# Mutating a nanobody against a bacterial DUF3795 protein

The target is a bacterial DUF3795 domain-containing protein: MNMIGVCGDNCSCCPRYLATQARSLEELEKVKELWVRLGLRDRDFSVHNLACSGCTPKNTCAYSKIRDCAYEKGIDNCGLCQEYPCESIMVVFEKSMDLKSKASDVCSPEEIEVLDKAFFSKEKNLDQVRSNTK

The starting nanobody, numbered sequentially along the chain, is: EVQLVESGGGLVQPGGSLRLSCAASGFTEDDNPMSWVRQAPGKGLEWVADIFDDVDLRYYVDSVKGRFTISRDNAKKSLYLQMNSLRAEDTAVYYCARYEYNYETGKETYHRGQGTLVTVSS

Structure prediction before any mutation:
């Protein structure tokens, strides 16, 4: 079953989440190499801090403010919000597309496919959630 | 403010055991993961073990697998390293460590205590 986070990311496809669930430092090292190429982390960043258990209250991420908003409203993701798409989520979509542009320069086609499912489909996923709520 | 205080080091014979403790304070809701690292005389820092709070996940460097066990007690905000079957090459200053990443600034902050000396000698 797909695990759509607050921002619309698909945790079921996320390299960090999958490496964490596999309980594998080797897989986390592969994620680090990808994150460094994307400019998301420095080369000397500790791989041990890349584990991710999903969109939880203790987990920090680039979009913690919209996650806090969803938790305050008691909704699972922004697609369930009456104000969707609000200005805050539109900023998140814009930042995501900036990263997608960079990814095309530094990632293989297979890596792009994974990232597209995990991180570059936020608006599509949230639109789907919203249309399913009648 | 973040504080990490290690204890439990000492002099032990080969084959012996020690239990290291780390009292952690000053962390907010992102007090995971925690690590043990060590520095042998004349060498650089070597990562030893990690424990991740949100998943029951423990990692060890190959040289200590089967001999060392990392654990934590979240209620006491304490991290532990049980060291069994100690060898001379385990002699080092052991540090409790934590990396934090700030998404607003892009900075990684490294927190490490003062360390506790473990000496394994006949």
């Amino acid at each position: 079953m797909n695990m759509i986070g607050v921002c619309g990311d698909n945790c079921s496809c996320c390299p960090r989440y999958l490496a964490t669930q596999a309980r594998s430092l080797e897989e986390l090292e592969k994620v680090k190499e990808l994150w460094v190429r994307l400019g998301l982390r420095d080369r000397d960043f500790s791989v041990h801090n890349l584990a991710c258990s999903g969109c939880t209250p203790k987990n920090t991420c680039a979009y913690s403010k919209i996650r806090d908003c969803a938790y305050e409203k008691g909704i699972d993701n922004c697609g369930l919000c009456q104000e969707y798409p609000c200005e805050s989520i539109m900023v998140v979509f814009e930042k995501s597309m900036d990263l997608k542009s960079k990814a095309s320069d530094v990632c293989s086609p297979e890596e792009i496919e994974v990232l597209d499912k995990a991180f570059f489909s936020k608006e599509k996923n949230l639109d789907q959630v919203r249309s399913n709520t009648k | 403010e973040v504080q990490l205080v290690e204890s439990g080091g000492g002099l032990v014979q080969p084959g012996g055991s020690l239990r290291l403790s780390c009292a952690a304070s000053g962390f907010t809701e992102d007090d995971n993961p925690m690590s043990w690292v060590r520095q042998a005389p004349g060498k650089g820092l070597e990562w030893v073990a990690d424990i991740f709070d949100d998943v029951d996940l423990r990692y060890y460097v190959d040289s200590v697998k089967g001999r060392f066990t990392i654990s934590r007690d979240n209620a006491k905000k304490s991290l532990y390293l049980q060291m069994n079957s100690l060898r001379a090459e385990d002699t080092a200053v052991y540090y409790c460590a934590r990396y934090e990443y700030n998404y607003e600034t892009g900075k990684e902050t490294y927190h490490r205590g003062q360390g506790t000396l473990v000496t394994v000698s006949s």

All structures and binding outcomes here are computed predictions, and none comes from an assay.

## CDR2 and the target's R23 region

Y59→W in the binder's CDR2 is worth a look, because it improves predicted binding. The tyrosine lies against target R23, S24 and L25. Tryptophan keeps R23 and L25, gives up S24, and reaches target L28 and A51. Its larger ring probably covers more of this fairly nonpolar patch. This design becomes the parent, meaning the best so far, on which new mutations are made and judged.

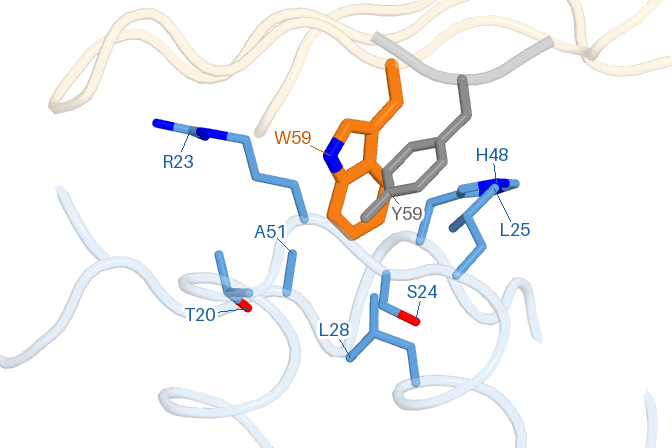
Y59→W near target R23, L25, L28 and A51, with the old side chain gray, the new one orange and target residues blue. These views use one predicted model apiece and draw its polar contacts as dashes; some don't hold up in repeat predictions, and the text doesn't count them.

## Contacts across the three loops

It would seem that D31→R, N32→P and E108→R together leave predicted affinity far lower. In the parent's CDR1, D31 rests on target K58, N59 and T60, and N32 grazes T60. E108 in CDR3 contacts target F45 and hydrogen-bonds to N49 and the S46 backbone. The mutant has no reliable bound structure. Arginine near a target lysine and the loss of glutamate's hydrogen bonds are both plausible causes.

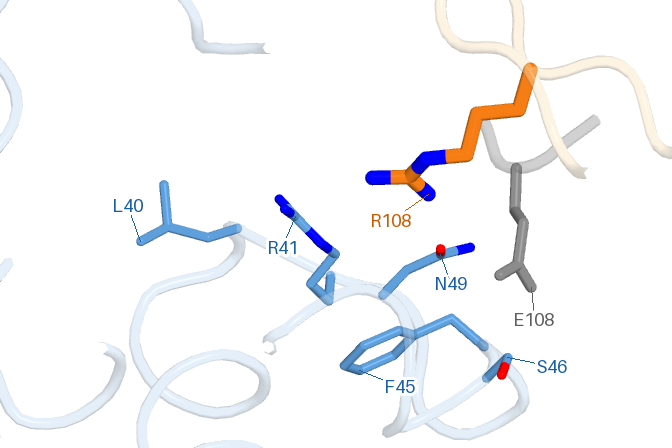
E108→R laid onto the parent's pose, near target R41, F45, S46 and N49.

The binder next takes F52→V, L57→Q and Y103→R, and the predicted outcome is a steep decline. In CDR2, the parent's F52 contacts target A51, and L57 contacts target T20 and R23. Y103 in CDR3 covers target C61 and A62. Two rings and a leucine go at once, which may remove too much nonpolar surface, but the mutant cannot be placed confidently enough to tell.

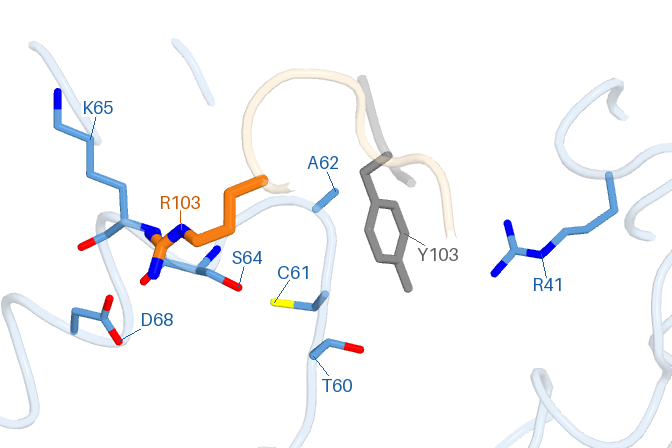
Y103→R laid onto the parent's pose, near target R41, T60, C61 and A62.

The Y103→S substitution alone greatly reduces predicted affinity. With the binder's tyrosine gone from target C61 and A62, no convincing complex emerges. Serine keeps a hydroxyl but has little reach, so the ring's size and flat surface probably matter here.

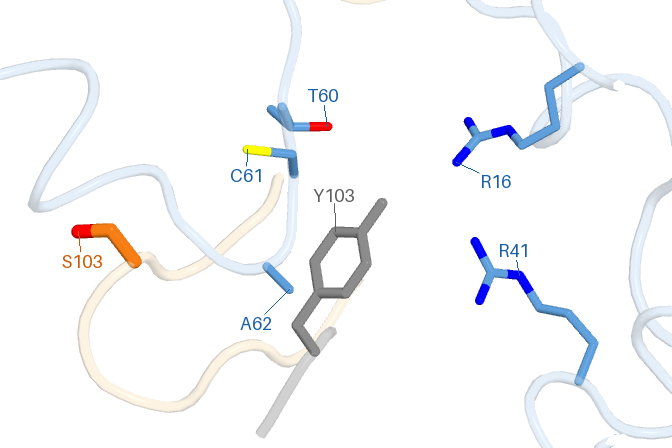
Y103→S laid onto the parent's pose, near target R16, R41, T60, C61 and A62.

If F52→N and L57→Y are applied to the binder, binding is expected to go down sharply. The parent uses F52 against target A51 and L57 against target T20 and R23, while the mutant's placement is uncertain. A small polar amide may be a poor replacement for phenylalanine beside an alanine, although this pair does not separate the two mutations.

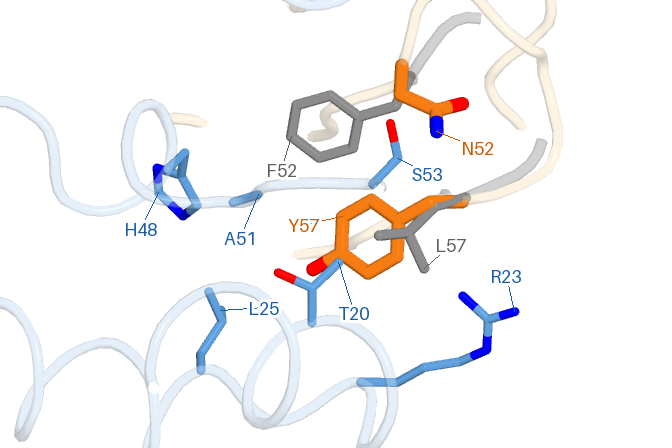
F52→N and L57→Y laid onto the parent's pose, near target T20, R23, A51 and S53.

The design with P33→R, L57→V and Y103→T is classed by the prediction as strongly affinity-reducing. P33 in the parent's CDR1 only brushes target N49, whereas L57 sits against target T20 and R23, and Y103 against C61 and A62. The new contacts cannot be trusted. Given the serine result, losing the ring at 103 could be enough to explain the drop.

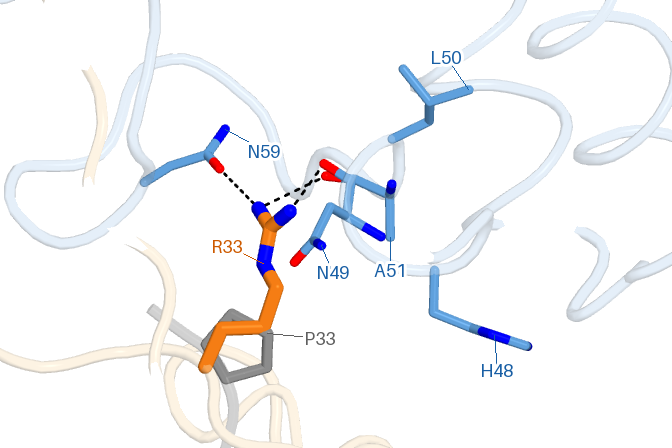
P33→R near target H48, N49, A51 and N59.

N32→S with W59→Y is worth a look, because the pair impairs predicted binding. Binder position 32 trades a faint contact with target T60 for one with N49. The restored tyrosine keeps target R23 and L25 and hydrogen-bonds to the T20 backbone, but loses L28 and A51. As in the first design, tryptophan's broader coverage seems the better fit.

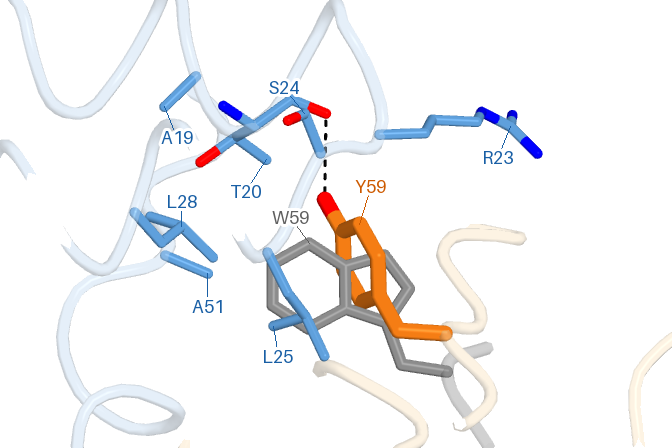
W59→Y near target T20, R23, L25, L28 and A51.

It would seem that P33→H and Y101→P leave computed affinity lower. The parent's P33 hardly meets target N49, but Y101 in CDR3 lies against target R41 and hydrogen-bonds to both R41 and the L40 backbone. Proline cannot reproduce those side-chain bonds and may also bend the loop. That is an inference, since this double mutant has no dependable pose.

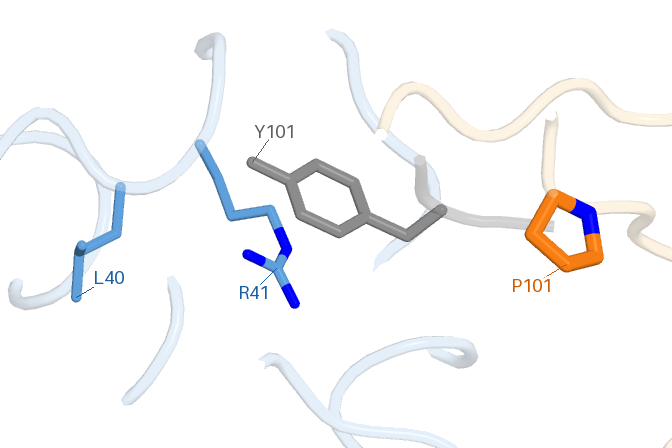
Y101→P laid onto the parent's pose, near target L40 and R41.

## The CDR2 edge and the target's H48 region

A single mutation is made in the binder's CDR2, R58→Q, and the predicted outcome is an improvement. The arginine has no lasting target contact, while Q58 hydrogen-bonds through its backbone to target R23. Elsewhere, binder E29 gains a salt bridge to target K58, binder D31 a hydrogen bond to target S53, and binder F52 a contact with target T20.

The glutamine side chain makes none of these contacts, so the benefit looks indirect, perhaps from having less positive charge in the loop facing R23. Q58 joins W59 in the parent.

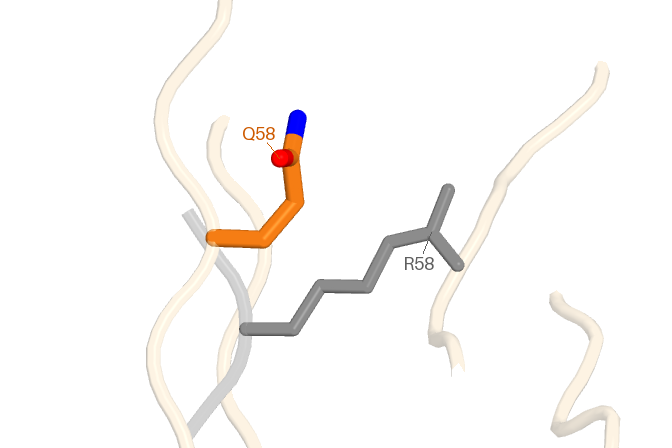
R58→Q, with no target residue close enough to be drawn.

The combined Y99→W, Y101→H and Y103→D mutations greatly reduce predicted affinity. These CDR3 tyrosines cover a broad stretch of the target: Y99 meets S46 and N49, Y101 meets R41 and F45, and Y103 meets T60, C61 and A62. Replacing all three leaves no credible bound arrangement. Y103 is again a suspect, so this says little about the other two positions.

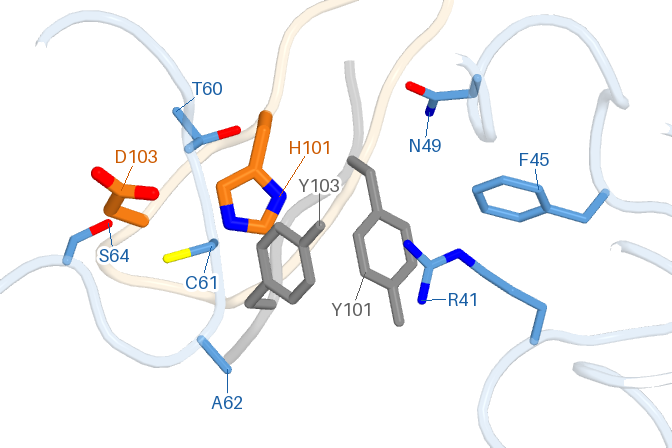
Y103→D and Y101→H laid onto the parent's pose, near target R41, F45, T60, C61 and A62.

If L57→Y, Y99→L and G106→K are applied to the binder, binding is expected to go up. L57 touches only target R23 in this parent, while tyrosine spans T20, R23 and L28. L99 keeps target S46 and N49 and adds H48, so a ring is apparently not required there. K106 just grazes target G39 and D42, where glycine has no stable contact.

Binder D50 and W59 also settle against target H48, and a backbone hydrogen bond to target R23 shifts from binder Q58 to D56. Binder W47 loses target L25, and binder F52 loses target T20. No single mutation can take the credit, and all three carry forward. Since Y57 is acceptable here, F52→N becomes the likelier culprit in the earlier pair.

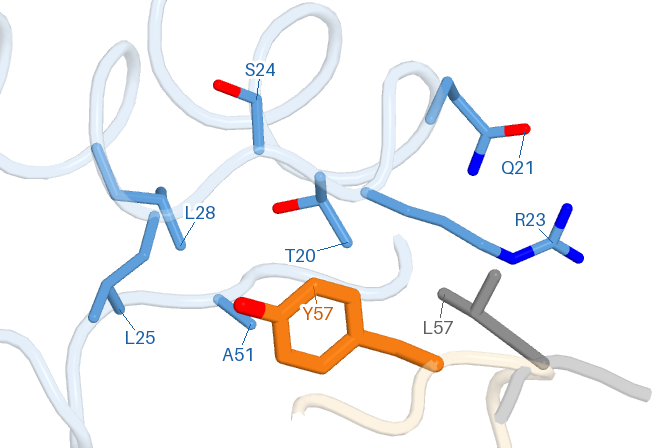
L57→Y near target T20, R23, L25 and L28.

The design with P33→F and Y110→F is classed by the prediction as affinity-enhancing. Binder P33 contacts target N49, whereas phenylalanine lies against H48 and A51. Binder position 110 makes no consistent contact with either side chain. The new ring at 33 is therefore the more obvious explanation, though it is not tested alone.

Binder N32 gains target K58, binder D54 gains target T56, and binder Y57 hydrogen-bonds to the target's T20 backbone. In exchange, the binder loses its E29 salt bridge, the D31 contact with target N59 and the packing of D50 against target H48. Both mutations enter the parent.

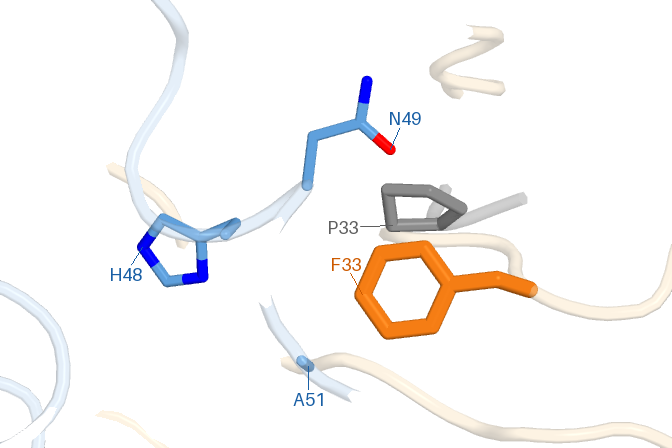
P33→F near target H48, N49 and A51.

## The aromatic contacts and their polar neighbors

E29→F, N32→G and W59→Y are worth a look, because together they severely impair predicted binding. Binder position 29 loses its faint touch on target T60, and G32 barely reaches target K58, which N32 rests against. Y59 keeps only target L25 out of tryptophan's R23, L25 and H48. The hydrogen bonds from binder Y57 and Q58 also disappear, as does binder D54's packing on target T56, suggesting that CDR2 loosens as a whole.

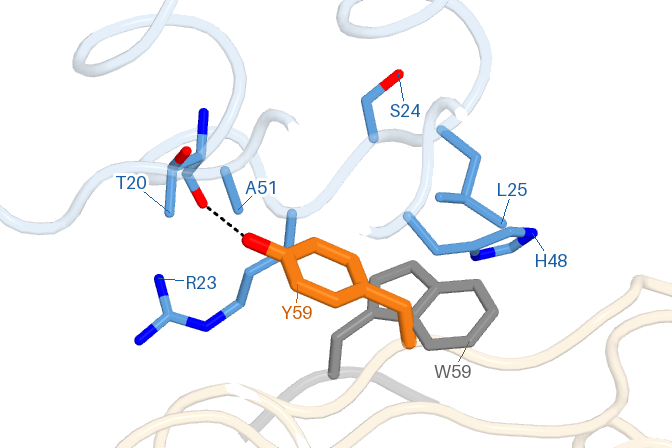
W59→Y near target T20, R23, L25 and H48.

It would seem that V55→Q and Y101→R leave modelled affinity far lower. The parent's V55 rests on target S53, while Y101 covers target R41 and F45 and hydrogen-bonds to the L40 backbone. The mutant cannot be positioned reliably. An arginine facing target R41 could be repelled, but the mutation at 55 may contribute too.

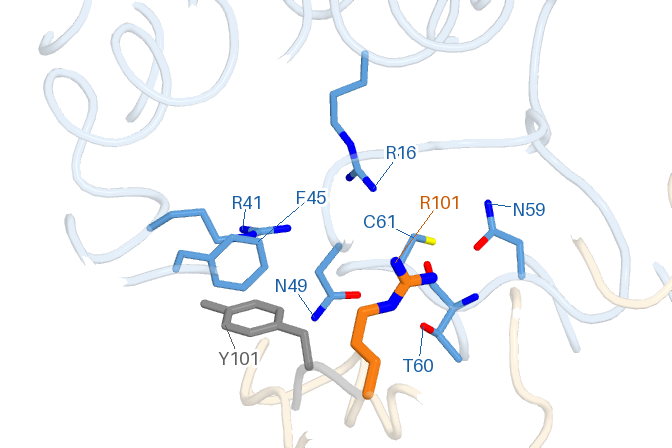
Y101→R laid onto the parent's pose, near target R16, R41, F45 and N49.

The binder takes N32→G, D56→N and W59→Y, and the predicted outcome is a large decline. G32 loses target K58, position 56 skims target R23 either way, and Y59 retains only a trace of target L25. Binder F33 gains target N49, and binder D54 exchanges target T56 for a salt bridge to K58, but the binder's Y57 and Q58 hydrogen bonds vanish again. This fits a preference for W59, although each reversion also changes N32.

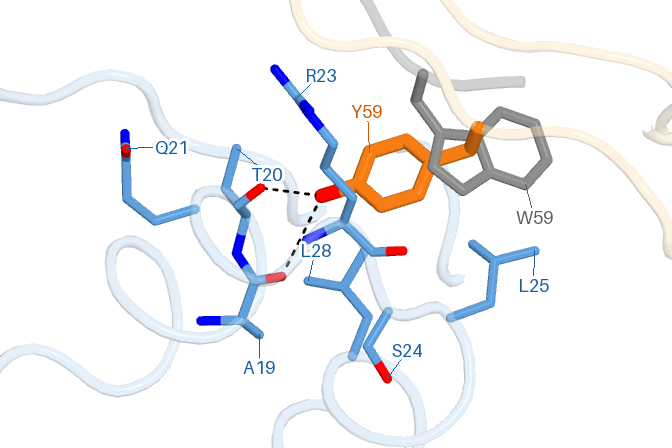
W59→Y near target T20, R23, L25 and L28.

## CDR3 and the surface around target R41 and F45

The Y103→R substitution, now on its own, greatly reduces predicted affinity. The parent's tyrosine lies across target T60, C61 and A62 and hydrogen-bonds to R41. Arginine gives no trustworthy complex. It has the reach that serine lacks, but no aromatic ring, and its positive charge is probably unwelcome beside target R41.

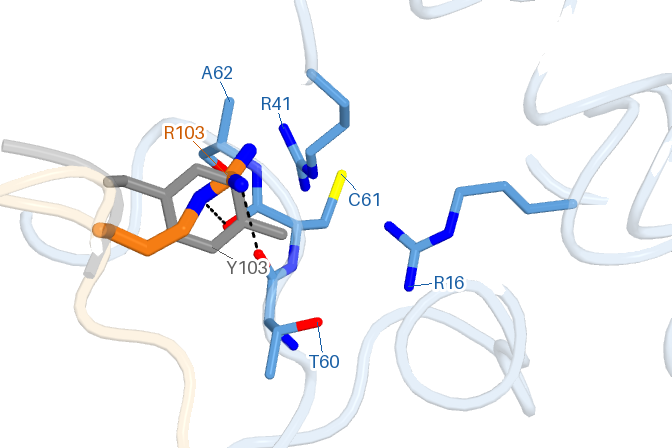
Y103→R near target R16, R41, T60, C61 and A62.

If E108→H is applied to the binder, binding is expected to fall a long way. Glutamate fits against target F45 and S46 and hydrogen-bonds to N49 and the S46 backbone. With histidine, the binding mode is unresolved. A flexible side chain ending in two acceptor oxygens likely satisfies this site in a way that an imidazole, or the arginine tried earlier, cannot.

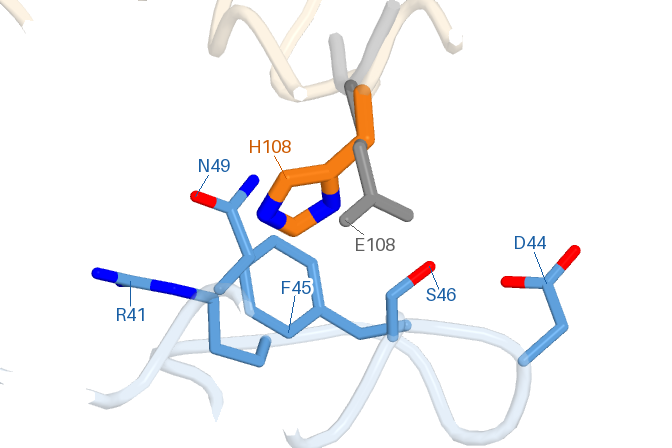
E108→H laid onto the parent's pose, near target D44, F45, S46 and N49.

## The whole interface

The best design carries P33→F, L57→Y, R58→Q, Y59→W, Y99→L, G106→K and Y110→F. It is predicted to bind far better than the starting nanobody, with moderate confidence in the modelled interface.

Its sequence is: EVQLVESGGGLVQPGGSLRLSCAASGFTEDDNFMSWVRQAPGKGLEWVADIFDDVDYQWYVDSVKGRFTISRDNAKKSLYLQMNSLRAEDTAVYYCARLEYNYETKKETFHRGQGTLVTVSS

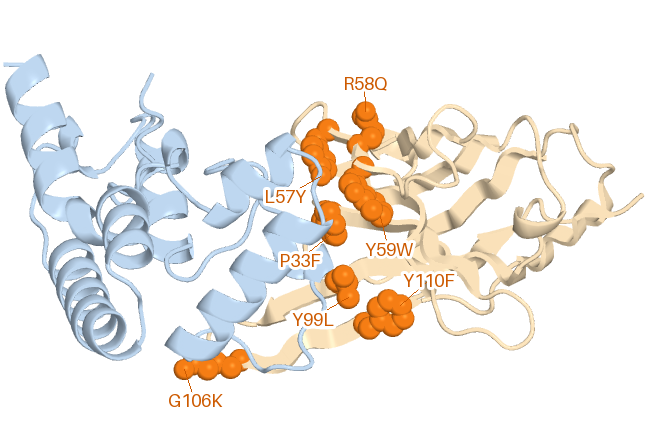
The final complex, with the target pale blue, the binder pale orange and side chains that differ from the start as orange spheres.

The predictions favor a binder with broad aromatic contacts and a few well-placed polar groups. Single mutations give the clearest support for W59 against target R23, L25 and H48, for Y103 against target R41 and T60 to A62, and for E108 bonding to target S46 and N49. They also favor neutral glutamine over arginine at binder position 58.

The evidence from combined mutations is less direct. It supports F33 against target H48 and A51, Y57 against target T20 and R23, and L99 beside target H48, along with keeping F52 on target A51 and Y101 on target R41 and F45. Binder D50, D53 and D54 make polar bonds to target H48, K58 and T56 respectively, but are never varied.

The predictions argue against shrinking W59 to tyrosine, removing the ring at 103 or replacing the carboxylate at 108. They also suggest caution with new arginines facing the target's R41 or K58, where like charges would meet.